# Reshaping a minibinder against an Lrp/AsnC regulator

The target is an Lrp/AsnC family transcriptional regulator from Pseudomonadota.

Target sequence: MDDLDRKLIAQLRLDGRMPVAMLAAKLDVSRGTIQKRLDKLINSNAIRGFTVRTREEIDTNILRAMMNIKTSGKKPAAIIKALNGLPEVVALYTTNGVWDYVAELRAETLADFDRVLREVRSIDGVATTETSLLLGSV

Starting binder: SDDEEIEAEIMLIIRIIIREGDEEGAKAALRALRNHPNRNTRFIRRAIRYLEVALIIWRFERRQRRRRRRRRRR

This is the structural model for those sequences.
């Protein structure tokens, strides 16, 4: 991945619908060059997809949280597989320090949120969790 | 508008209650919101949900701490 590819990705992070003509103008290359690079990045899975960001009031029924997870340290592949198997775990990160993982949680109901807390705790090797409710972006 | 300003102030109070772990304040706020005449509005339902989730999290983490203490004591 070269410097043009990085600049292209940076522009698309700001506006994923930016027209090819505008990308070409901003990056001072031909439209054909932009299309070729975009196709390469998508086909290589360097760009895995596009998404939308919405204002909080549009998604007011969605419960979002970050969960810190401490484990016993054995069989991390099994623990990661179990965590990623929970639909409410929308992202999972390894981290350094006192916690072993951070999970981003997204749940549509209070019952699902409560169930996820119990299911994570039930995973063999998970010792403790601390969960922070996300009240809104700033 | 005045409605938006009032909603922002209420959410600030709820955020403070939750951030500081004020469980009794959260229970009191929840009772007040559930009995509010406009409790079915989108804003009040959202405020209720935040308080309910916070109480669930605090209960879960309290039980977790008690189980860790029992294991230390055998």
């Amino acid at each position: 991945m070269d410097d043009l590819d990085r600049k292209l990705i940076a522009q698309l992070r700001l506006d994923g619908r930016m027209p090819v003509a505008m990308l070409a103008a901003k990056l001072d290359v031909s439209r054909g060059t932009i299309q070729k690079r975009l196709d390469k990045l998508i086909n290589s899975n360097a760009i895995r997809g596009f998404t939308v960001r919405t204002r909080e009031e549009i998604d007011t029924n969605i419960l979002r949280a970050m969960m810190n997870i401490k484990t016993s340290g054995k069989k991390p592949a099994a623990i990661i597989k179990a965590l990623n198997g929970l639909p409410e775990v929308v992202a999972l990160y390894t981290t350094n320090g006192v916690w072993d993982y951070v999970a981003e949680l997204r749940a549509e109901t209070l019952a699902d949120f409560d169930r996820v807390l119990r299911e994570v705790r039930s995973i063999d090797g998970v010792a403790t969790t601390e969960t922070s409710l996300l009240l809104g972006s700033v | 508008s005045d409605d938006e300003e009032i909603e922002a102030e209420i959410m600030l109070i709820i955020r403070i209650i939750i951030r500081e772990g004020d469980e009794e304040g959260a229970k009191a706020a929840l009772r007040a919101l559930r009995n509010h005449p406009n409790r079915n509005t989108r804003f009040i339902r959202r405020a209720i949900r935040y308080l309910e989730v916070a109480l669930i999290i605090w209960r879960f983490e309290r039980r977790q701490r008690r189980r860790r203490r029992r294991r230390r004591r055998r």

Every structure and outcome here comes from computational prediction, and no affinity was measured.

## The binding face of helix 3

The first variant was Y50→A. On the binder's third helix, Y50 rested against the target's L133 and L135 and hydrogen-bonded to the L135 backbone. With this mutation, the binder was expected to bind less tightly than the starting design, which remained the reference. No reliable pose emerged, but alanine was probably too small to cover those leucines.

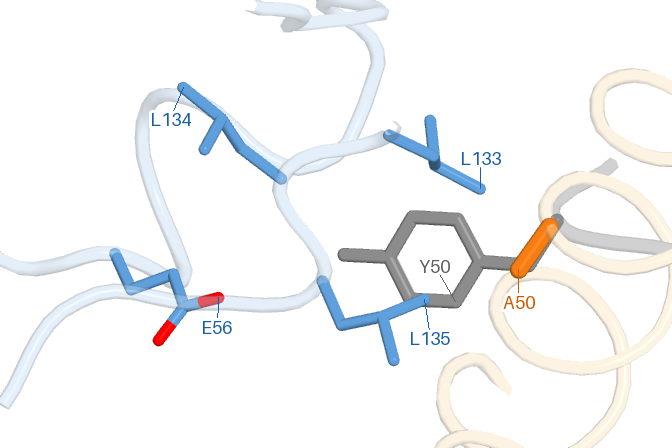
Y50→A near target E56 and L133 through L135, with the old side chain in gray, the new one in orange and target residues in blue. Throughout, dashed lines are the polar contacts of just the one model drawn; only those that persist from model to model count as bonds in the text.

Next came E61→S/R67→L. The binder's E61 lay against target E130 and hydrogen-bonded to the backbone of T131, while its R67 sat near the like-charged target R121. For this pair, predicted binding was lower, and the binder's placement was uncertain. Losing the hydrogen bond may have outweighed any relief from repulsion, though the mutations were not separated.

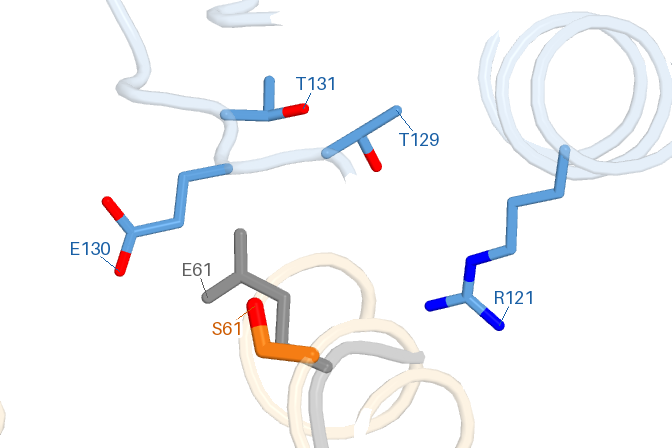
E61→S beside target R121, T129, E130 and T131.

R49→L/E52→D changed neighboring turns of the helix. R49 had touched target N61 and L63 and hydrogen-bonded to the backbone of N61 and E108, and E52 had leaned on target L110. The computed verdict was favorable, and this variant became the reference. L49 gave up the hydrogen bonds but touched N61, L63 and now L110, which D52 also contacted. The binder's Y50 gained contact with L63 and lost its bond to L135. A leucine nestled between target leucines plausibly helped, but the credit belongs to the pair.

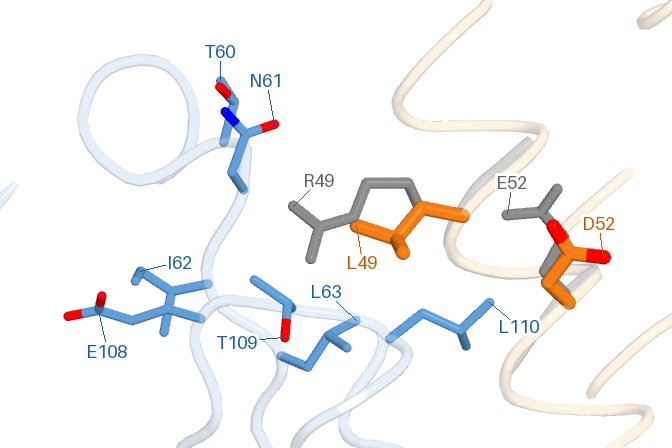
R49→L/E52→D among target N61, L63, E108 and L110.

## Along the target's strands and loops

E61→L replaced the glutamate that met the target's strand at E130 and T131. This variant's predicted binding fell far short of the reference, with no dependable pose. Leucine's side chain cannot form hydrogen bonds, so it likely had little to offer an exposed stretch of backbone.

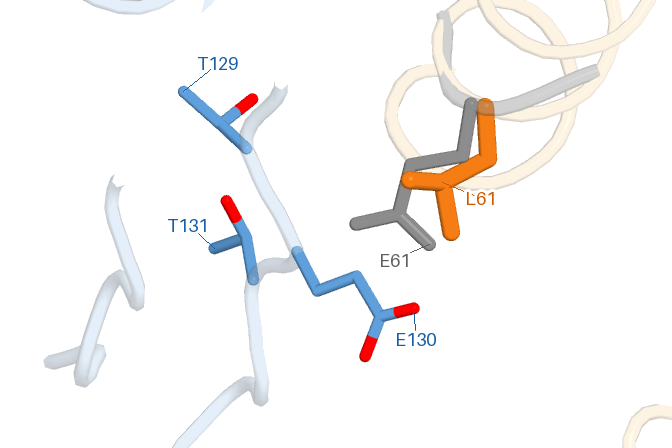
E61→L overlaid on the earlier design's pose, beside target T129, E130 and T131.

I18→F/V53→D involved two helices. I18, on helix 1, touched target L135, and V53 sat among target L63, L110, F113 and L133. With both mutations, the binder was expected to bind far less tightly and could not be placed with confidence. Burying a carboxylate among hydrophobic side chains is costly, which makes D53 a natural suspect, although the bulkier F18 may have contributed.

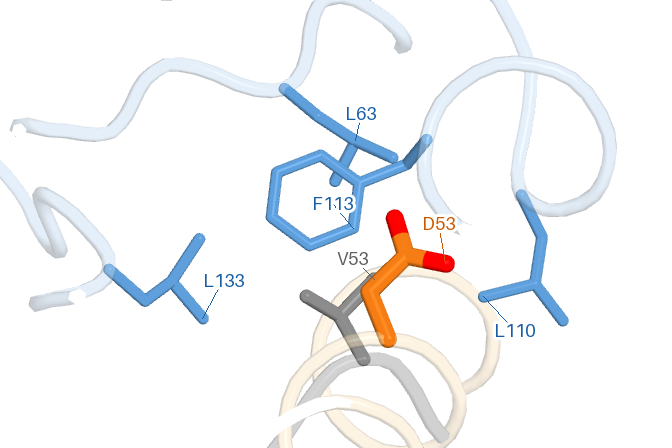
V53→D overlaid on the earlier design's pose, amid target L63, L110, F113 and L133.

In Y50→M/I57→Q, the tyrosine had covered target L63, L133 and L135, and the isoleucine had pressed against target F113 and T131. Predicted binding was much lower, and the pose was unresolved. Glutamine may have been too polar beside F113, but the methionine's share of the loss is unknown.

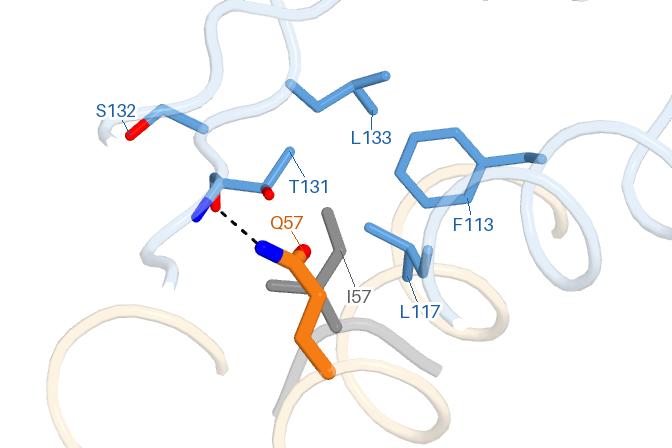
I57→Q near target F113, L117 and T131 through L133.

I57→V trimmed a single carbon from that same isoleucine over F113 and T131. The computed verdict was strongly unfavorable, again without a trustworthy pose. Valine is also branched and hydrophobic, so the result suggests that this site depends on a close fit as well as nonpolar chemistry.

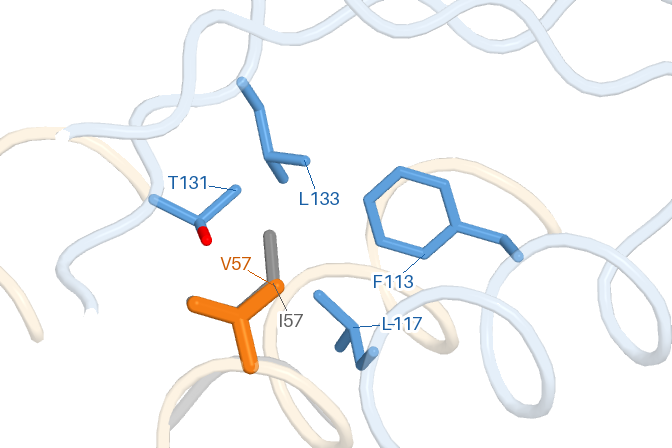
I57→V facing target F113, L117, T131 and L133.

R42→I/R46→M exchanged two arginines near the start of helix 3, both touching T60 in a target loop. The variant was predicted to underperform the reference, and its position on the target was unclear. That loop is rich in acidic residues, so removing positive charge may have weakened the attraction.

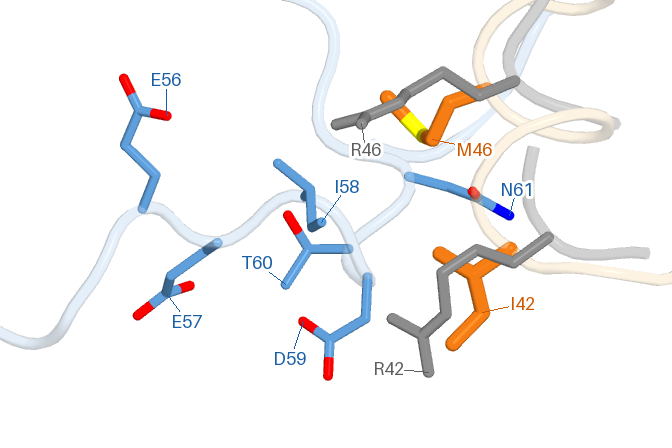
R42→I/R46→M alongside the target loop from E56 to N61.

E61→S/Q64→F altered two residues that hydrogen-bonded to the target's backbone, E61 at T131 and Q64 at T129. Q64 also lay against target T128. With this pair, the binder was expected to bind much less tightly, and no convincing pose was found. Serine is short and the phenylalanine ring is nonpolar, so probably neither could maintain its predecessor's bond.

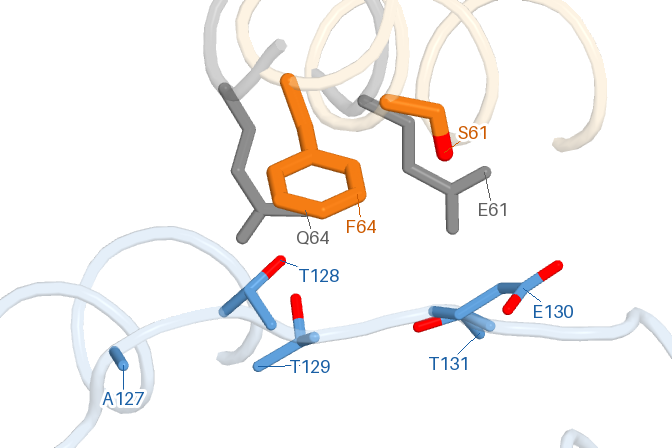
E61→S/Q64→F along the target strand from A127 to T131.

D52→L/E61→N changed the aspartate on target L110 and the glutamate on target E130 and T131. For this variant, predicted binding was lower and the pose uncertain. Asparagine is polar but may have been too short to reach the strand. Every replacement of E61 had now accompanied a predicted loss, so this result says little about L52 itself.

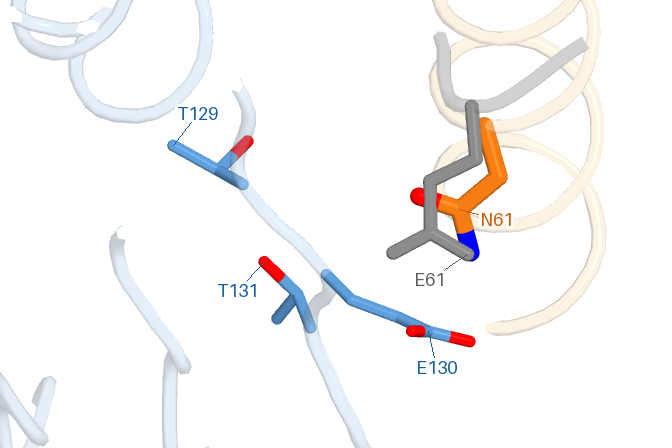
E61→N next to target T129, E130 and T131.

## Around the target's helix

D52→Q/R63→E paired a change at the contact with target L110 with one at the binder's R63, which had no consistent partner on the target. The computed verdict was favorable, and both mutations joined the reference. Q52 still touched L110, and E63 formed a salt bridge with target R121. The binder's Q64 gained a hydrogen bond to T129, while its L49 lost touch with N61. Placing an acid opposite R121 is an appealing explanation, although the longer, neutral Q52 may also have helped.

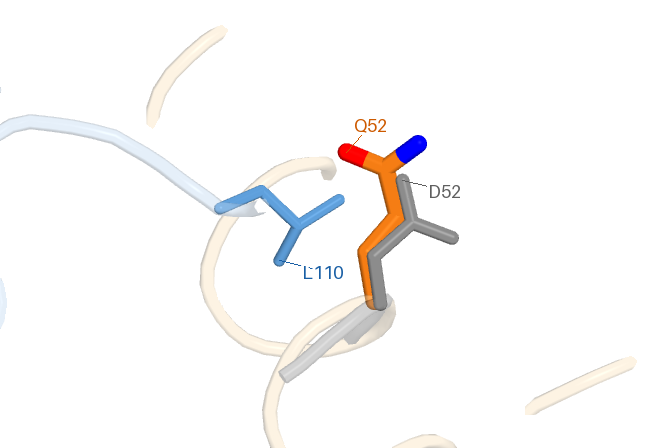
D52→Q beside target L110.

L55→I changed a helix 3 residue that made no lasting contact with the target. Its predicted binding roughly matched the reference, so it was not kept. I55 also stayed clear of the target, and the binder's L49 regained contact with N61 without evident benefit.

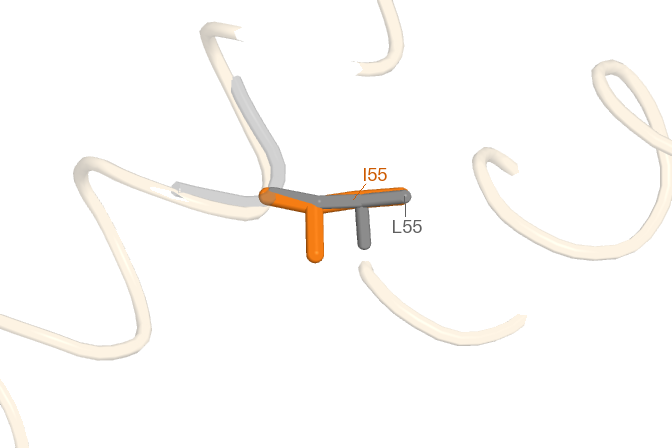
L55→I, with no target residue near enough to be shown.

F60→L removed the aromatic ring lying across L117, R118 and R121 on the target's helix. With leucine there, the binder was expected to bind less tightly. L60 touched the same residues and its backbone hydrogen-bonded to R121, but the binder's Q64 lost its packing against T129. A flat ring probably covers the leucine and the long arginine side chains better, a difference that shared contact partners can conceal.

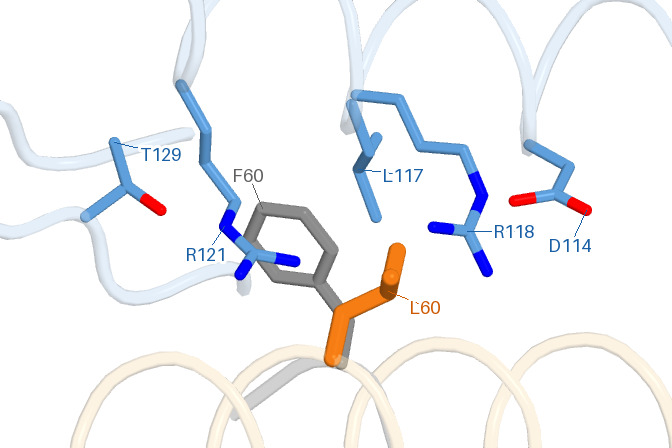
F60→L against target D114, L117, R118, R121 and T129.

L55→R put a charge in place of the leucine that lay outside the interface. Predicted binding held about steady, and the reference was unchanged. R55 found no regular partner on the target either, which likely explains why such different side chains were tolerated.

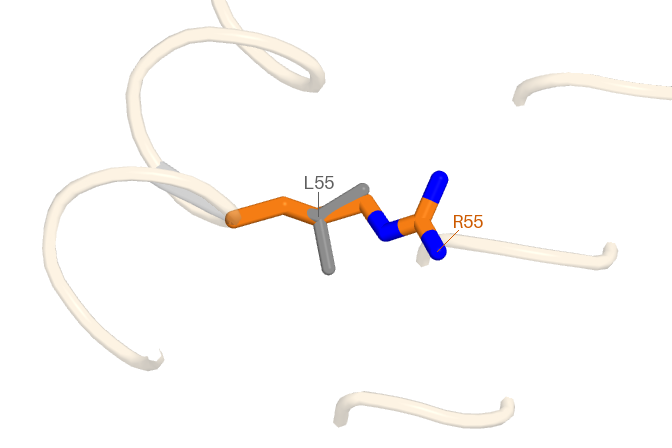
L55→R, with no target residue within the close-up's range.

## The hydrophobic center and its rim

Y50→L revisited the tyrosine, which in the current reference touched target L133 and L135 and hydrogen-bonded to target E56 and the L135 backbone. The computed verdict was favorable, and L50 was carried forward. It only grazed L133, but the binder's R46 gained a hydrogen bond to the backbone of target I62, and L49 touched N61 again. Its own contacts do not explain the gain. Leucine may have let the helix settle differently while retaining nonpolar bulk that alanine lacked.

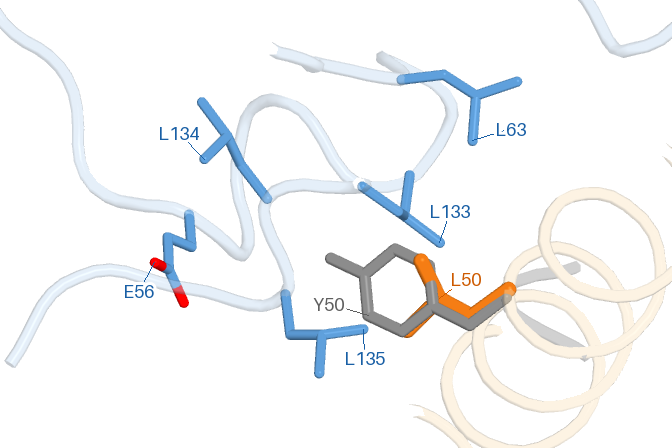
Y50→L near target E56, L63 and L133 through L135.

V53→A shrank the residue surrounded by target L63, L110, F113 and L133. This variant was predicted to outperform the reference and replaced it. A53 kept those partners except L110, and the binder's L50 now packed against L133, while its R42 lost a hydrogen bond to the backbone of target E57. Alanine favors helices and may have allowed a snugger fit, without the buried charge that aspartate would bring.

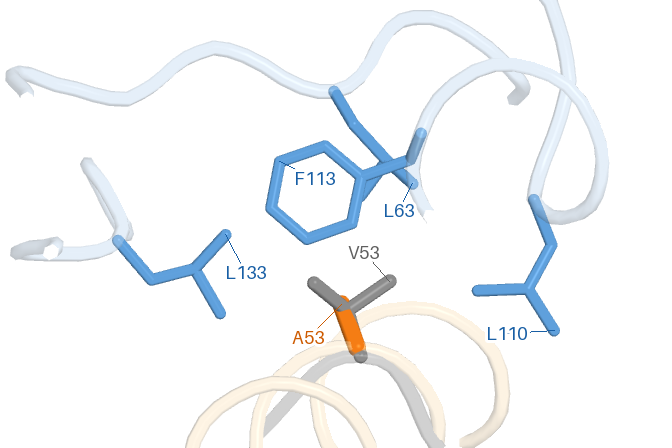
V53→A among target L63, L110, F113 and L133.

R46→W/I56→W replaced an arginine that hydrogen-bonded to the backbone of target T60 and I62, and an isoleucine resting on target L110 and D114. With these tryptophans, the binder was expected to bind far less tightly. W46 merely lay against T60, while W56 kept the old contacts and hydrogen-bonded to D114. Elsewhere, binder R15 and Q64 gained hydrogen bonds and I57 reached target L133. However, L50 left L133, and the salt bridges from binder R59 to target D114 and binder E63 to target R121 disappeared. The large rings may have shifted the helix, costing more than the new contacts repaid.

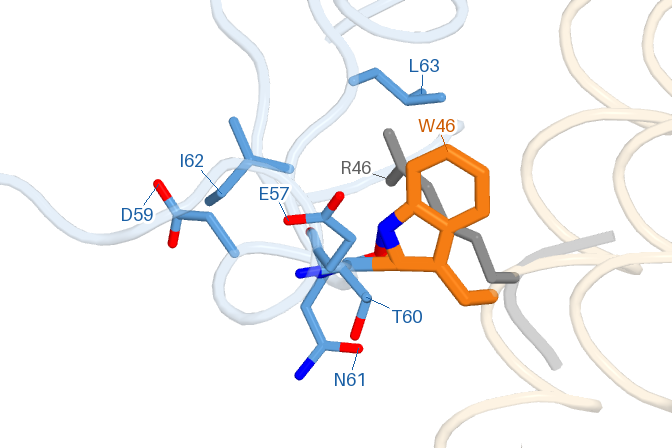
R46→W beside target E57 and D59 through L63.

A54→I/I57→W enlarged an alanine that just brushed target L133 and the isoleucine seated on target F113 and T131. For this pair, predicted binding was much lower. I54 still hardly reached L133, and W57 touched L117 and T131 but no longer F113. The salt bridges from R59 and E63 were lost, along with E61's hydrogen bond to target T131. Tryptophan probably overfilled a site that valine had underfilled, though I54 was not tested alone.

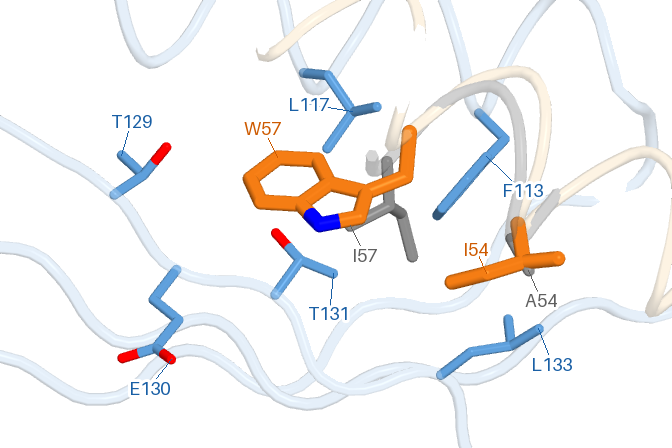
A54→I/I57→W facing target F113, L117, T131 and L133.

I56→D/F60→W changed the isoleucine on target L110 and D114 and the phenylalanine on target L117, R118 and R121. The computed verdict was strongly unfavorable. W60 retained the old partners, but D56 lost L110 and put its negative charge next to D114. Binder R42 regained its bond to target E57, and I57 touched L133. Charge repulsion and lost hydrophobic contact are likely causes, although the larger ring could share the blame.

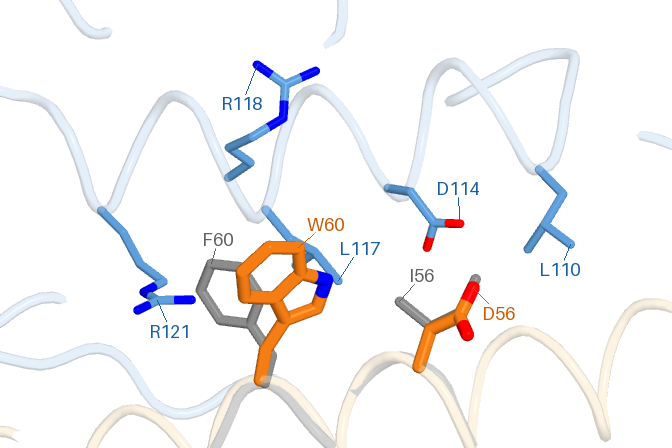
I56→D/F60→W along the target helix at L110, D114, L117, R118 and R121.

## The interface as a whole

The best design was the reference established by V53→A. Relative to the start it carried R49→L/Y50→L/E52→Q/V53→A/R63→E, and it was predicted to bind far better, with a confidently modelled interface.

Final binder: SDDEEIEAEIMLIIRIIIREGDEEGAKAALRALRNHPNRNTRFIRRAILLLQAALIIWRFEREQRRRRRRRRRR

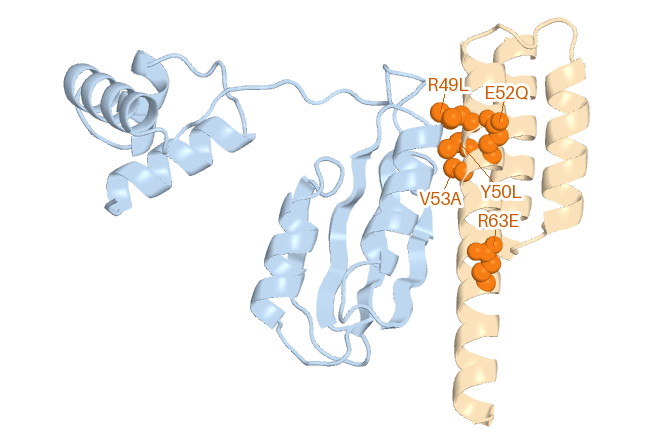
The final complex, with the target in pale blue, the binder in pale orange and side chains that differ from the start as orange spheres.

The predictions favor a helix that lays closely fitted nonpolar side chains over the target's L63, L110, F113, L133 and L135. On the binder, that means leucines at 49 and 50, a small alanine at 53, and isoleucines at 56 and 57, with position 57 especially sensitive to change. Binder F60 supplies a flat ring over the target's L117, R118 and R121. Q52 borders target L110, and R15 and I18 from helix 1 cover target L135.

Around that center, the models favor polar side chains long enough to reach the target's backbone: binder R46 to T60 and I62, E61 to T131, and Q64 to T129. They also pair opposite charges, binder R59 with target D114 and binder E63 with target R121. Several of these preferences rest on paired mutations and are therefore tentative, while position 55 appears tolerant.

The predictions argue against shortening I57, replacing E61, or shrinking position 50 to alanine. Less directly, they discourage burying a charge at 53, placing an acid beside target D114, and crowding the binding face with tryptophans.